Substitutions in a nanobody against a Thermocladium MJ1316 domain protein

The target was the MJ1316 RNA cyclic group end recognition domain-containing protein from Thermocladium.

Target sequence: MVTIREVLNKLKWTGAAGDFEVTYVSRGAPNDEVTIQASSILELLHDGFVVEMEGSRTYIPYHRVVLIRSKSGEVLLDRRRR

Starting nanobody, numbered sequentially along the chain: QVQLVESGGGLVQAGGSLRLSCAASGSTFRIDVLGWYRQAPGKERELVAAIFISLNLIYYADSVKGRFTISRDNAKNTVYLQMNSLKPEDTAVYYCAAALEGEYYLYWGQGTQVTVSS

Computed backbone of the complex, before any changes:
Amino acid sequence: MVTIREVLNKLKWTGAAGDFEVTYVSRGAPNDEVTIQASSILELLHDGFVVEMEGSRTYIPYHRVVLIRSKSGEVLLDRRRR
Amino acid sequence: QVQLVESGGGLVQAGGSLRLSCAASGSTFRIDVLGWYRQAPGKERELVAAIFISLNLIYYADSVKGRFTISRDNAKNTVYLQMNSLKPEDTAVYYCAAALEGEYYLYWGQGTQVTVSS
């Protein structure tokens, strides 16, 4: 099974990240989820990643990620279906 | 180590088709990503299509989706790019690229020129 870090890393360094979205759990957001462009990720760390949002850096742990999919709808990872 | 050799480029009229081939040699059993990139004069190299083996994903750039098909012949360690409905804006040098499992860089071929005339 490929880890979330491995998926995101491959998408970034191959140049494919601009066509993929990442959805993670965020309390207080609409539907308690936030969706970002994979290309918005600044750094992929051991246990999470850093994304730039509204001029600041936000750390997101990998365990909060629930969906990685292409903009055309192809699903790479879906953790909503336990 | 992986070596990549492209072939099949050439001059073709708009609306035509062309098939690129890329023969891989070396540590081919470790290949995790196989792809085609292109670079038009004065532009940055861009990803066109890729097979992400461990992700079970075949990727196409929006500009080529529905017109180009990437495929692999495991017996010959060869990856192909079938290009249909070609447009002048597809004119570029096309590069085969590969990544090995566990490595975070691409091996590149020498490139093959594709020229689409109007």

Every structure and binding outcome here was predicted by computation, and none was measured.

The first candidate carried L106F in CDR3, where leucine rested against the target's Trp13. It outperformed the starting design in silico and became the parent. Phenylalanine kept that contact and also reached the target's Thr14, so its broad ring probably covered more of the helix bearing both residues.

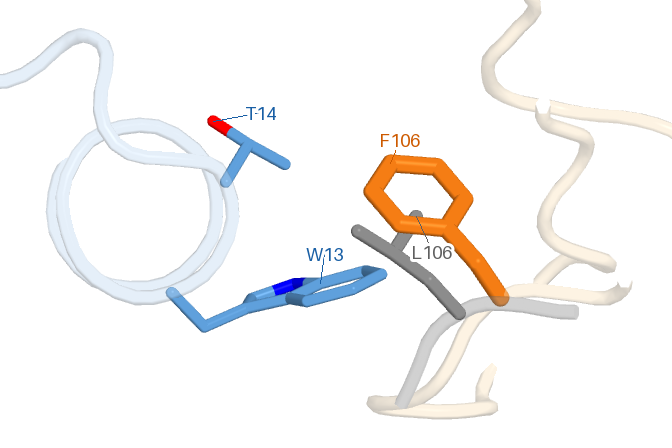
L106F beside target Trp13 and Thr14, with the old side chain gray, the new one orange and target residues blue. The close-ups each come from a single predicted structure, whose polar contacts are dashed; the description keeps to bonds found in a majority of the models.

F52Y/Y104T changed Phe52 in CDR2, which touched the target's Thr14, and Tyr104 in CDR3, which lay against its Asn9 and Trp13 and hydrogen-bonded to Asn9. Predicted affinity increased, making this the parent. Tyr52 added a hydrogen bond to Thr14 and contact with target Lys10, which the binder's Val33 now also met. Thr104 kept only Trp13. Closer packing around Lys10 may have helped, but neither substitution could be credited alone.

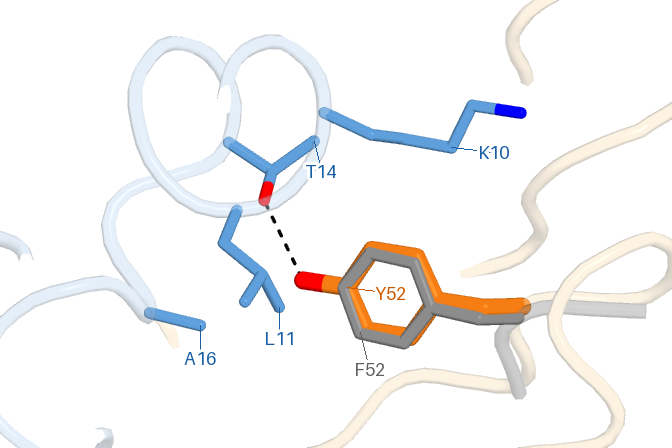
F52Y near target Lys10, Leu11, Thr14 and Ala16.

Y52S removed the ring lying against the target's Lys10 and Thr14. Predicted affinity fell sharply, and the parent stayed. No reliable binding pose emerged. Serine retains a hydroxyl but is much shorter, suggesting that this site needed the ring's reach and surface.

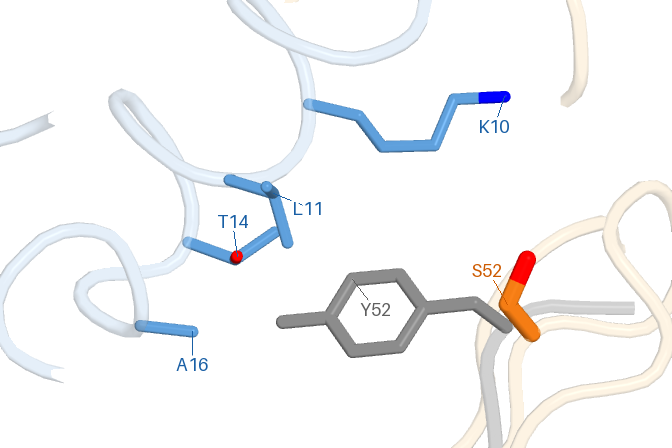
Y52S overlaid on the parent's pose near target Lys10 and Thr14.

D32Y/Y59W replaced Asp32 in CDR1, which formed a salt bridge with target Lys10, and Tyr59 in CDR2, which covered target Ala16, Asp19 and Phe20 and hydrogen-bonded to Asp19. The candidate greatly underperformed in silico and was dropped. Its placement was uncertain. Losing the charge pair or crowding the Tyr59 site could each have been responsible.

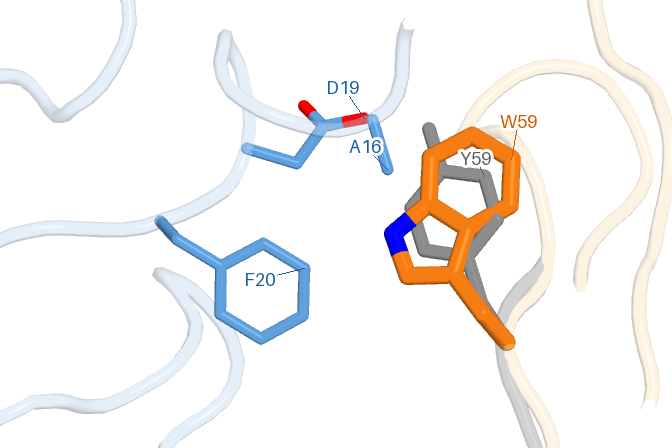
Y59W overlaid on the parent's pose near target Ala16, Asp19 and Phe20.

D32E/Y52E put glutamate at two binder positions that met the target's Lys10, one through charge and the other through packing. A large decrease in predicted affinity ruled it out, and the complex could not be modelled with confidence. Extra negative charge near a lysine apparently could not make up for the lost ring, the longer acid at 32, or both.

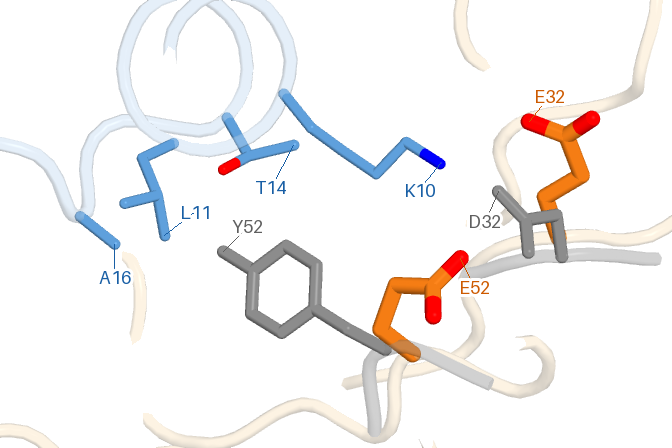
D32E/Y52E overlaid on the parent's pose near target Lys10 and Thr14.

D32T altered only the aspartate paired with target Lys10. This candidate fell far below the parent in silico and was set aside, with no dependable pose. Threonine is similar in size but uncharged, which pointed to the salt bridge as an anchor.

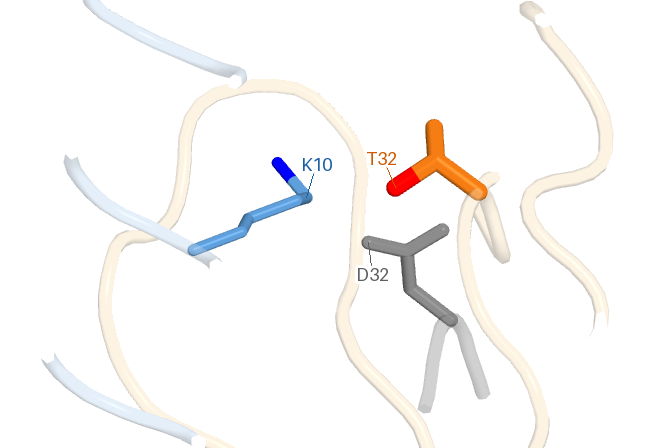
D32T beside target Lys10.

Y52W/Y59H exchanged both CDR2 tyrosines, one against the target's Lys10 and Thr14, the other across its Ala16, Asp19 and Phe20. Predicted affinity decreased steeply, so both tyrosines stayed. Trp52 additionally reached target Leu11, while His59 moved to target Gly15 and bonded to its backbone. The nanobody shifted: its Tyr37 switched backbone partners from Thr14 to Trp13, its Leu47 left Ala16, and its Ser54 lost a hydrogen bond to Lys10. The new contacts seemingly did not repay the disruption.

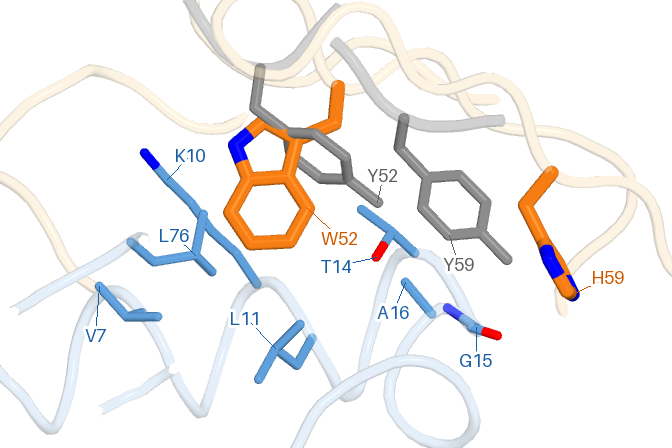
Y52W/Y59H with target Lys10, Leu11, Thr14, Gly15 and Ala16 among the residues drawn.

E103L changed a CDR3 glutamate that only grazed the target's Trp13. Predicted affinity was essentially unchanged, and the parent was retained. Leucine remained just as peripheral, probably too far out for its hydrophobic surface to matter.

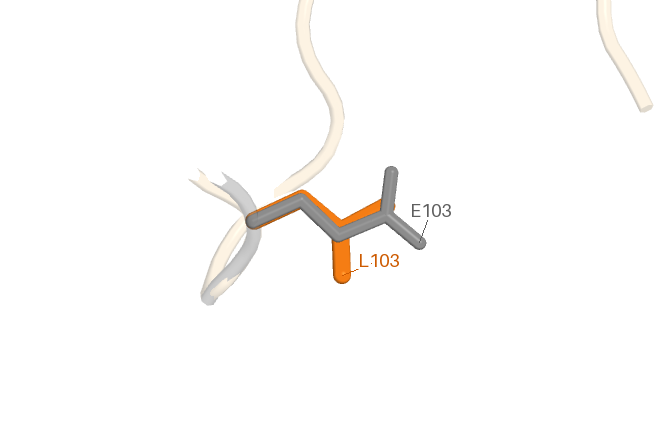
E103L, with no target residue near enough to be drawn.

Y52I/F106L replaced the ring on target Lys10 and Thr14 and the ring on target Trp13 and Thr14. It underperformed by a wide margin in silico and was discarded. Both new residues missed Thr14, while the binder's Val33 lost Lys10 and its Leu55 lost target Val2. The smaller aliphatic side chains likely left the helix poorly covered.

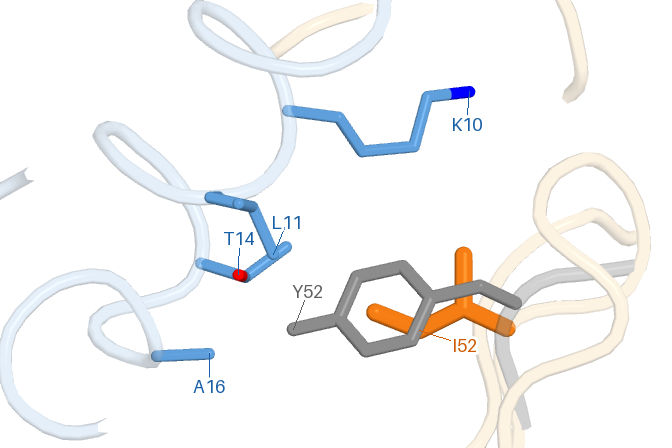
Y52I near target Lys10, Leu11, Thr14 and Ala16.

S54R/Y59I changed the CDR2 serine hydrogen-bonded to target Lys10 and the tyrosine spanning target Ala16, Asp19 and Phe20. Predicted affinity dropped heavily, and neither was kept. Arg54 touched target Val2 but brought positive charge close to Lys10, and Ile59 retained only Phe20. The binder's Leu55 also lost target Val7 and Lys10. Repulsion and reduced packing were both plausible causes.

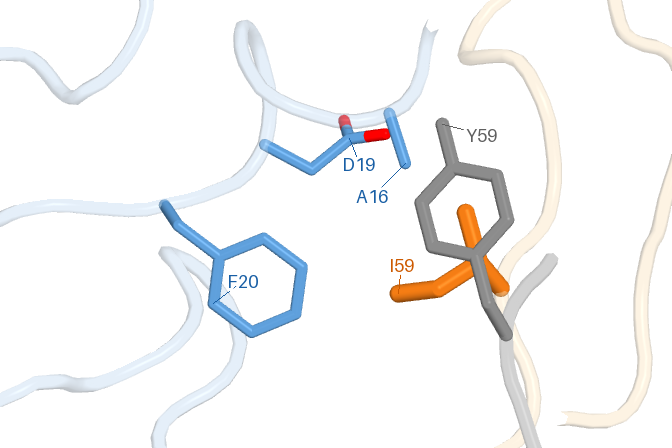
Y59I near target Ala16, Asp19 and Phe20.

V33I/T104S enlarged the CDR1 valine touching target Lys10 and trimmed the CDR3 threonine touching target Trp13. The candidate outperformed the parent in silico and took its place. Ile33 reached Trp13 as well as Lys10, while Ser104 stayed against Trp13 and hydrogen-bonded to target Asn9. Fuller packing, the polar contact or both could explain the gain.

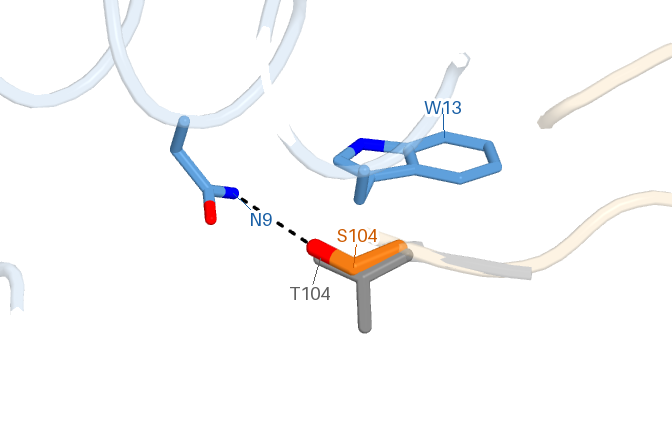
T104S beside target Asn9 and Trp13.

L55R/F106L replaced the CDR2 leucine nestled against target Val2, Val7 and Lys10, along with the phenylalanine on target Trp13 and Thr14. Predicted affinity was far lower, and the parent stood. No convincing pose was found. Arginine probably suited a site made of valines and a lysine poorly, and the other substitution undid an earlier gain.

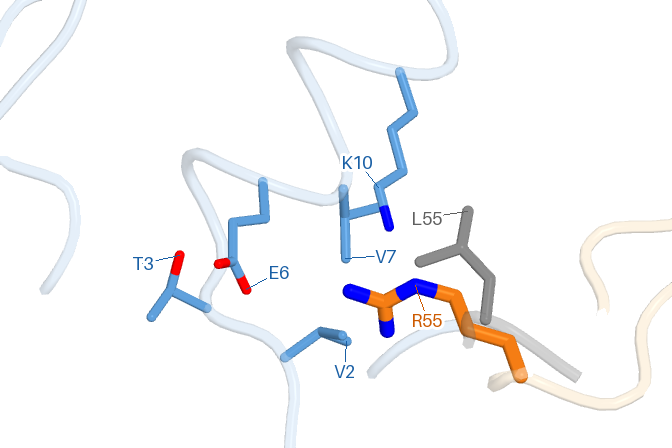
L55R overlaid on the parent's pose near target Val2, Val7 and Lys10.

Y59G/S104D removed the side chain covering target Ala16, Asp19 and Phe20 and put an acid in place of the serine bonded to target Asn9. It underperformed severely in silico and was rejected. Asp104 formed a salt bridge with target Arg5 and a backbone hydrogen bond to Asn9, but Gly59 merely brushed target Thr14. In the shifted pose, the binder's Tyr37 and Tyr52 lost their hydrogen bonds to Thr14, and its Asp32 approached the like-charged target Glu6. A new salt bridge evidently did not guarantee a better interface.

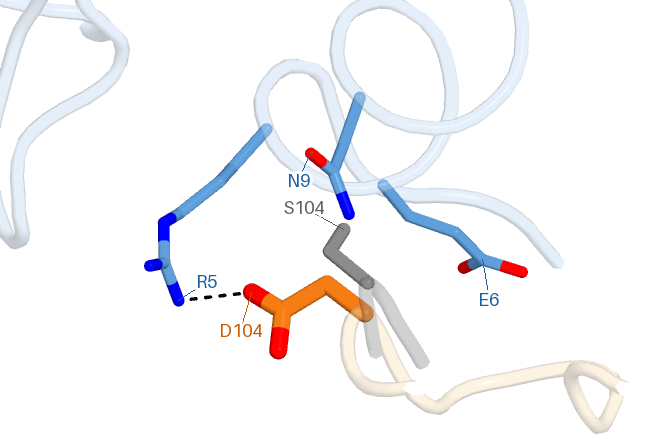
S104D near target Arg5, Glu6 and Asn9, with the old binder laid onto the new pose.

Y52K/Y105F changed the tyrosine against target Lys10 and Thr14 and a CDR3 tyrosine at the fringe of target Trp13. Predicted affinity decreased greatly, leaving the parent in place. The pose was unresolved. Lys52 was the likelier cause, since it removed a ring and would put positive charge beside Lys10.

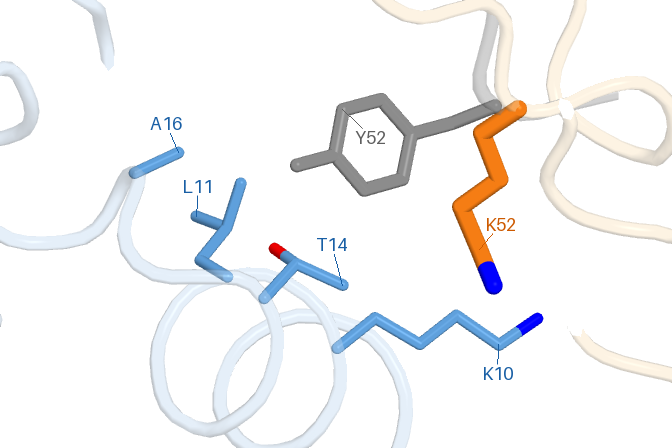
Y52K overlaid on the parent's pose near target Lys10 and Thr14.

I33Y/Y52K combined that lysine with a tyrosine in place of the isoleucine touching target Lys10 and Trp13. The candidate trailed far behind in silico and was not carried forward. Again the nanobody could not be placed reliably. A ring at 33 did not compensate for the one lost at 52, and might have added crowding.

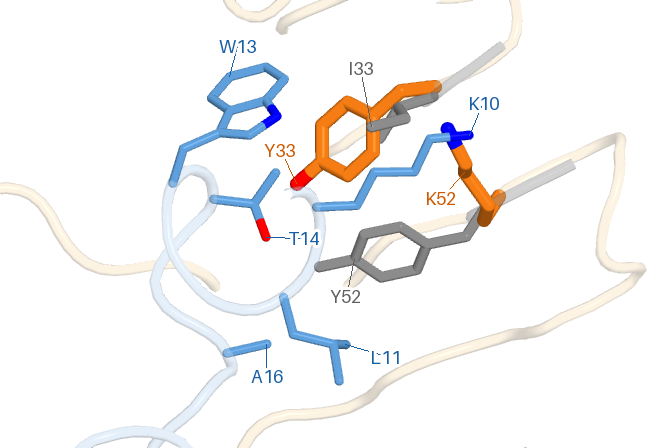
I33Y/Y52K overlaid on the parent's pose near target Lys10, Trp13 and Thr14.

Y52F/Y105F removed the hydroxyls from the tyrosine hydrogen-bonded to target Thr14 and the one skimming target Trp13. Predicted affinity held about level, and the parent remained. Phe52 still lay against target Lys10 and Thr14 without the hydrogen bond, and Phe105 stayed marginal. This suggested that the ring at 52 mattered more than its hydroxyl, and that lysine had caused the decline with Y52K/Y105F.

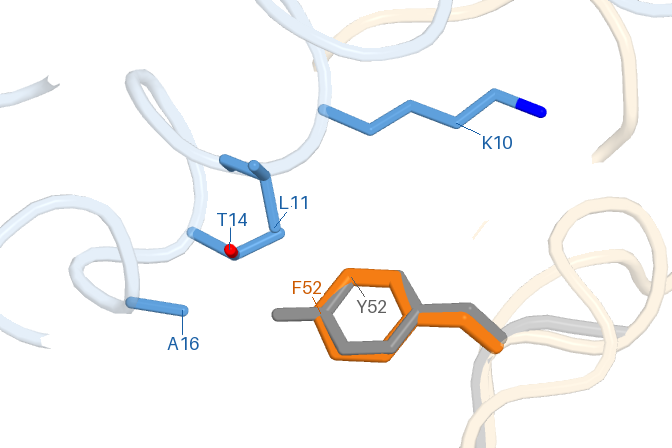
Y52F near target Lys10, Leu11, Thr14 and Ala16.

Y105D/F106L changed the tyrosine at the edge of target Trp13 and the phenylalanine against target Trp13 and Thr14. It underperformed in silico and was not adopted. Asp105 made little contact, while Leu106 kept Trp13 but lost Thr14. Reversing L106F could account for the decrease, though a cost from the aspartate was not excluded.

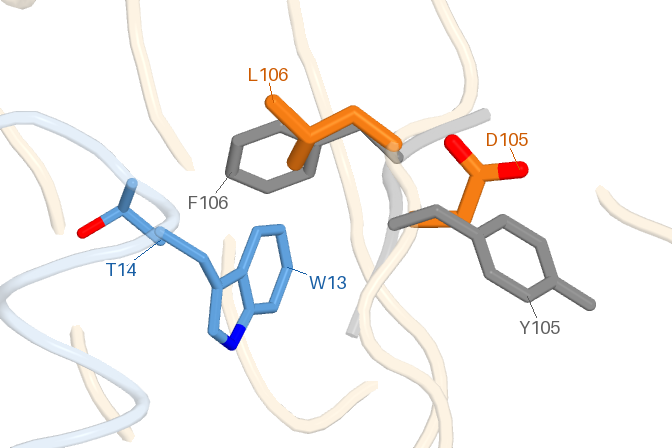
Y105D/F106L beside target Trp13 and Thr14.

D32N/L55S altered the aspartate paired with target Lys10 and the leucine against target Val2, Val7 and Lys10. Predicted affinity fell a long way, and the parent was kept. No trustworthy pose resulted. Asparagine lacks the charge and serine the nonpolar bulk, so two supports around Lys10 were probably removed together.

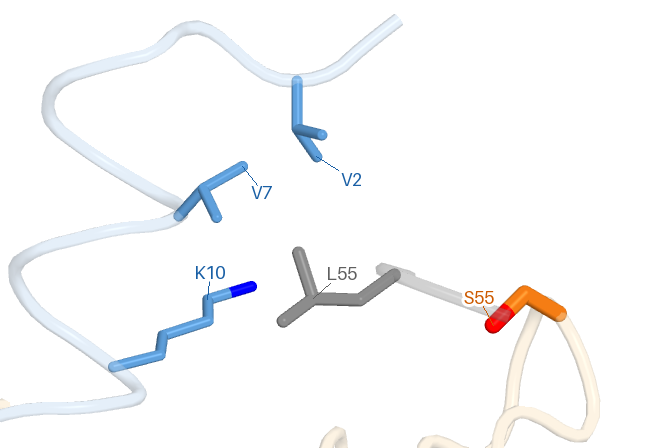
L55S overlaid on the parent's pose near target Val2, Val7 and Lys10.

The best design was the parent established by V33I/T104S. Relative to the start it carried V33I/F52Y/Y104S/L106F, with much higher predicted affinity and a confidently modelled interface.

Final sequence: QVQLVESGGGLVQAGGSLRLSCAASGSTFRIDILGWYRQAPGKERELVAAIYISLNLIYYADSVKGRFTISRDNAKNTVYLQMNSLKPEDTAVYYCAAALEGESYFYWGQGTQVTVSS

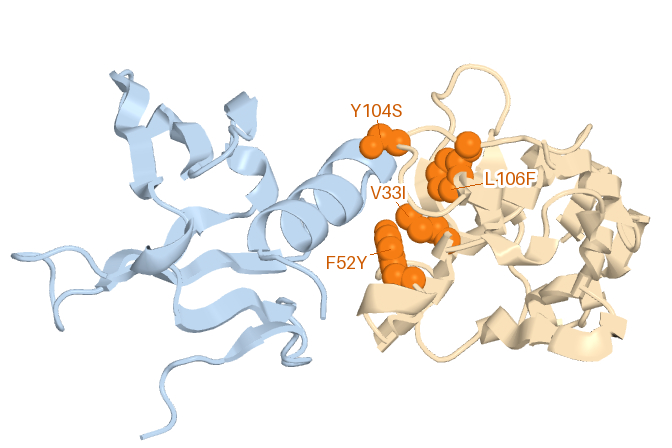
The final complex, with the target pale blue, the binder pale orange and side chains that differ from the start as orange spheres.

The predictions favored a binder that enclosed the target's helical Lys10, Trp13 and Thr14. Around Lys10, that meant aspartate at binder position 32, a hydrogen-bonding serine at 54 and a hydrophobic leucine at 55 that also met target Val2 and Val7. Position 52 favored tyrosine or phenylalanine across Lys10 and Thr14. Trp13 was best served by phenylalanine at 106, with isoleucine at 33 and serine at 104, although those two were only introduced together. The binder's Tyr59 covered target Ala16, Asp19 and Phe20, and every candidate replacing it fared much worse in silico, always alongside another substitution. The binder's Tyr37, Leu47, Leu57 and Ala99 also made contacts but were never varied, while 103 and 105 lay at the margin.

The predictions argued against neutralizing Asp32, placing positive charge near the target's Lys10, shrinking the rings at binder positions 52 and 106, and gaining a new contact at the cost of shifting the whole pose.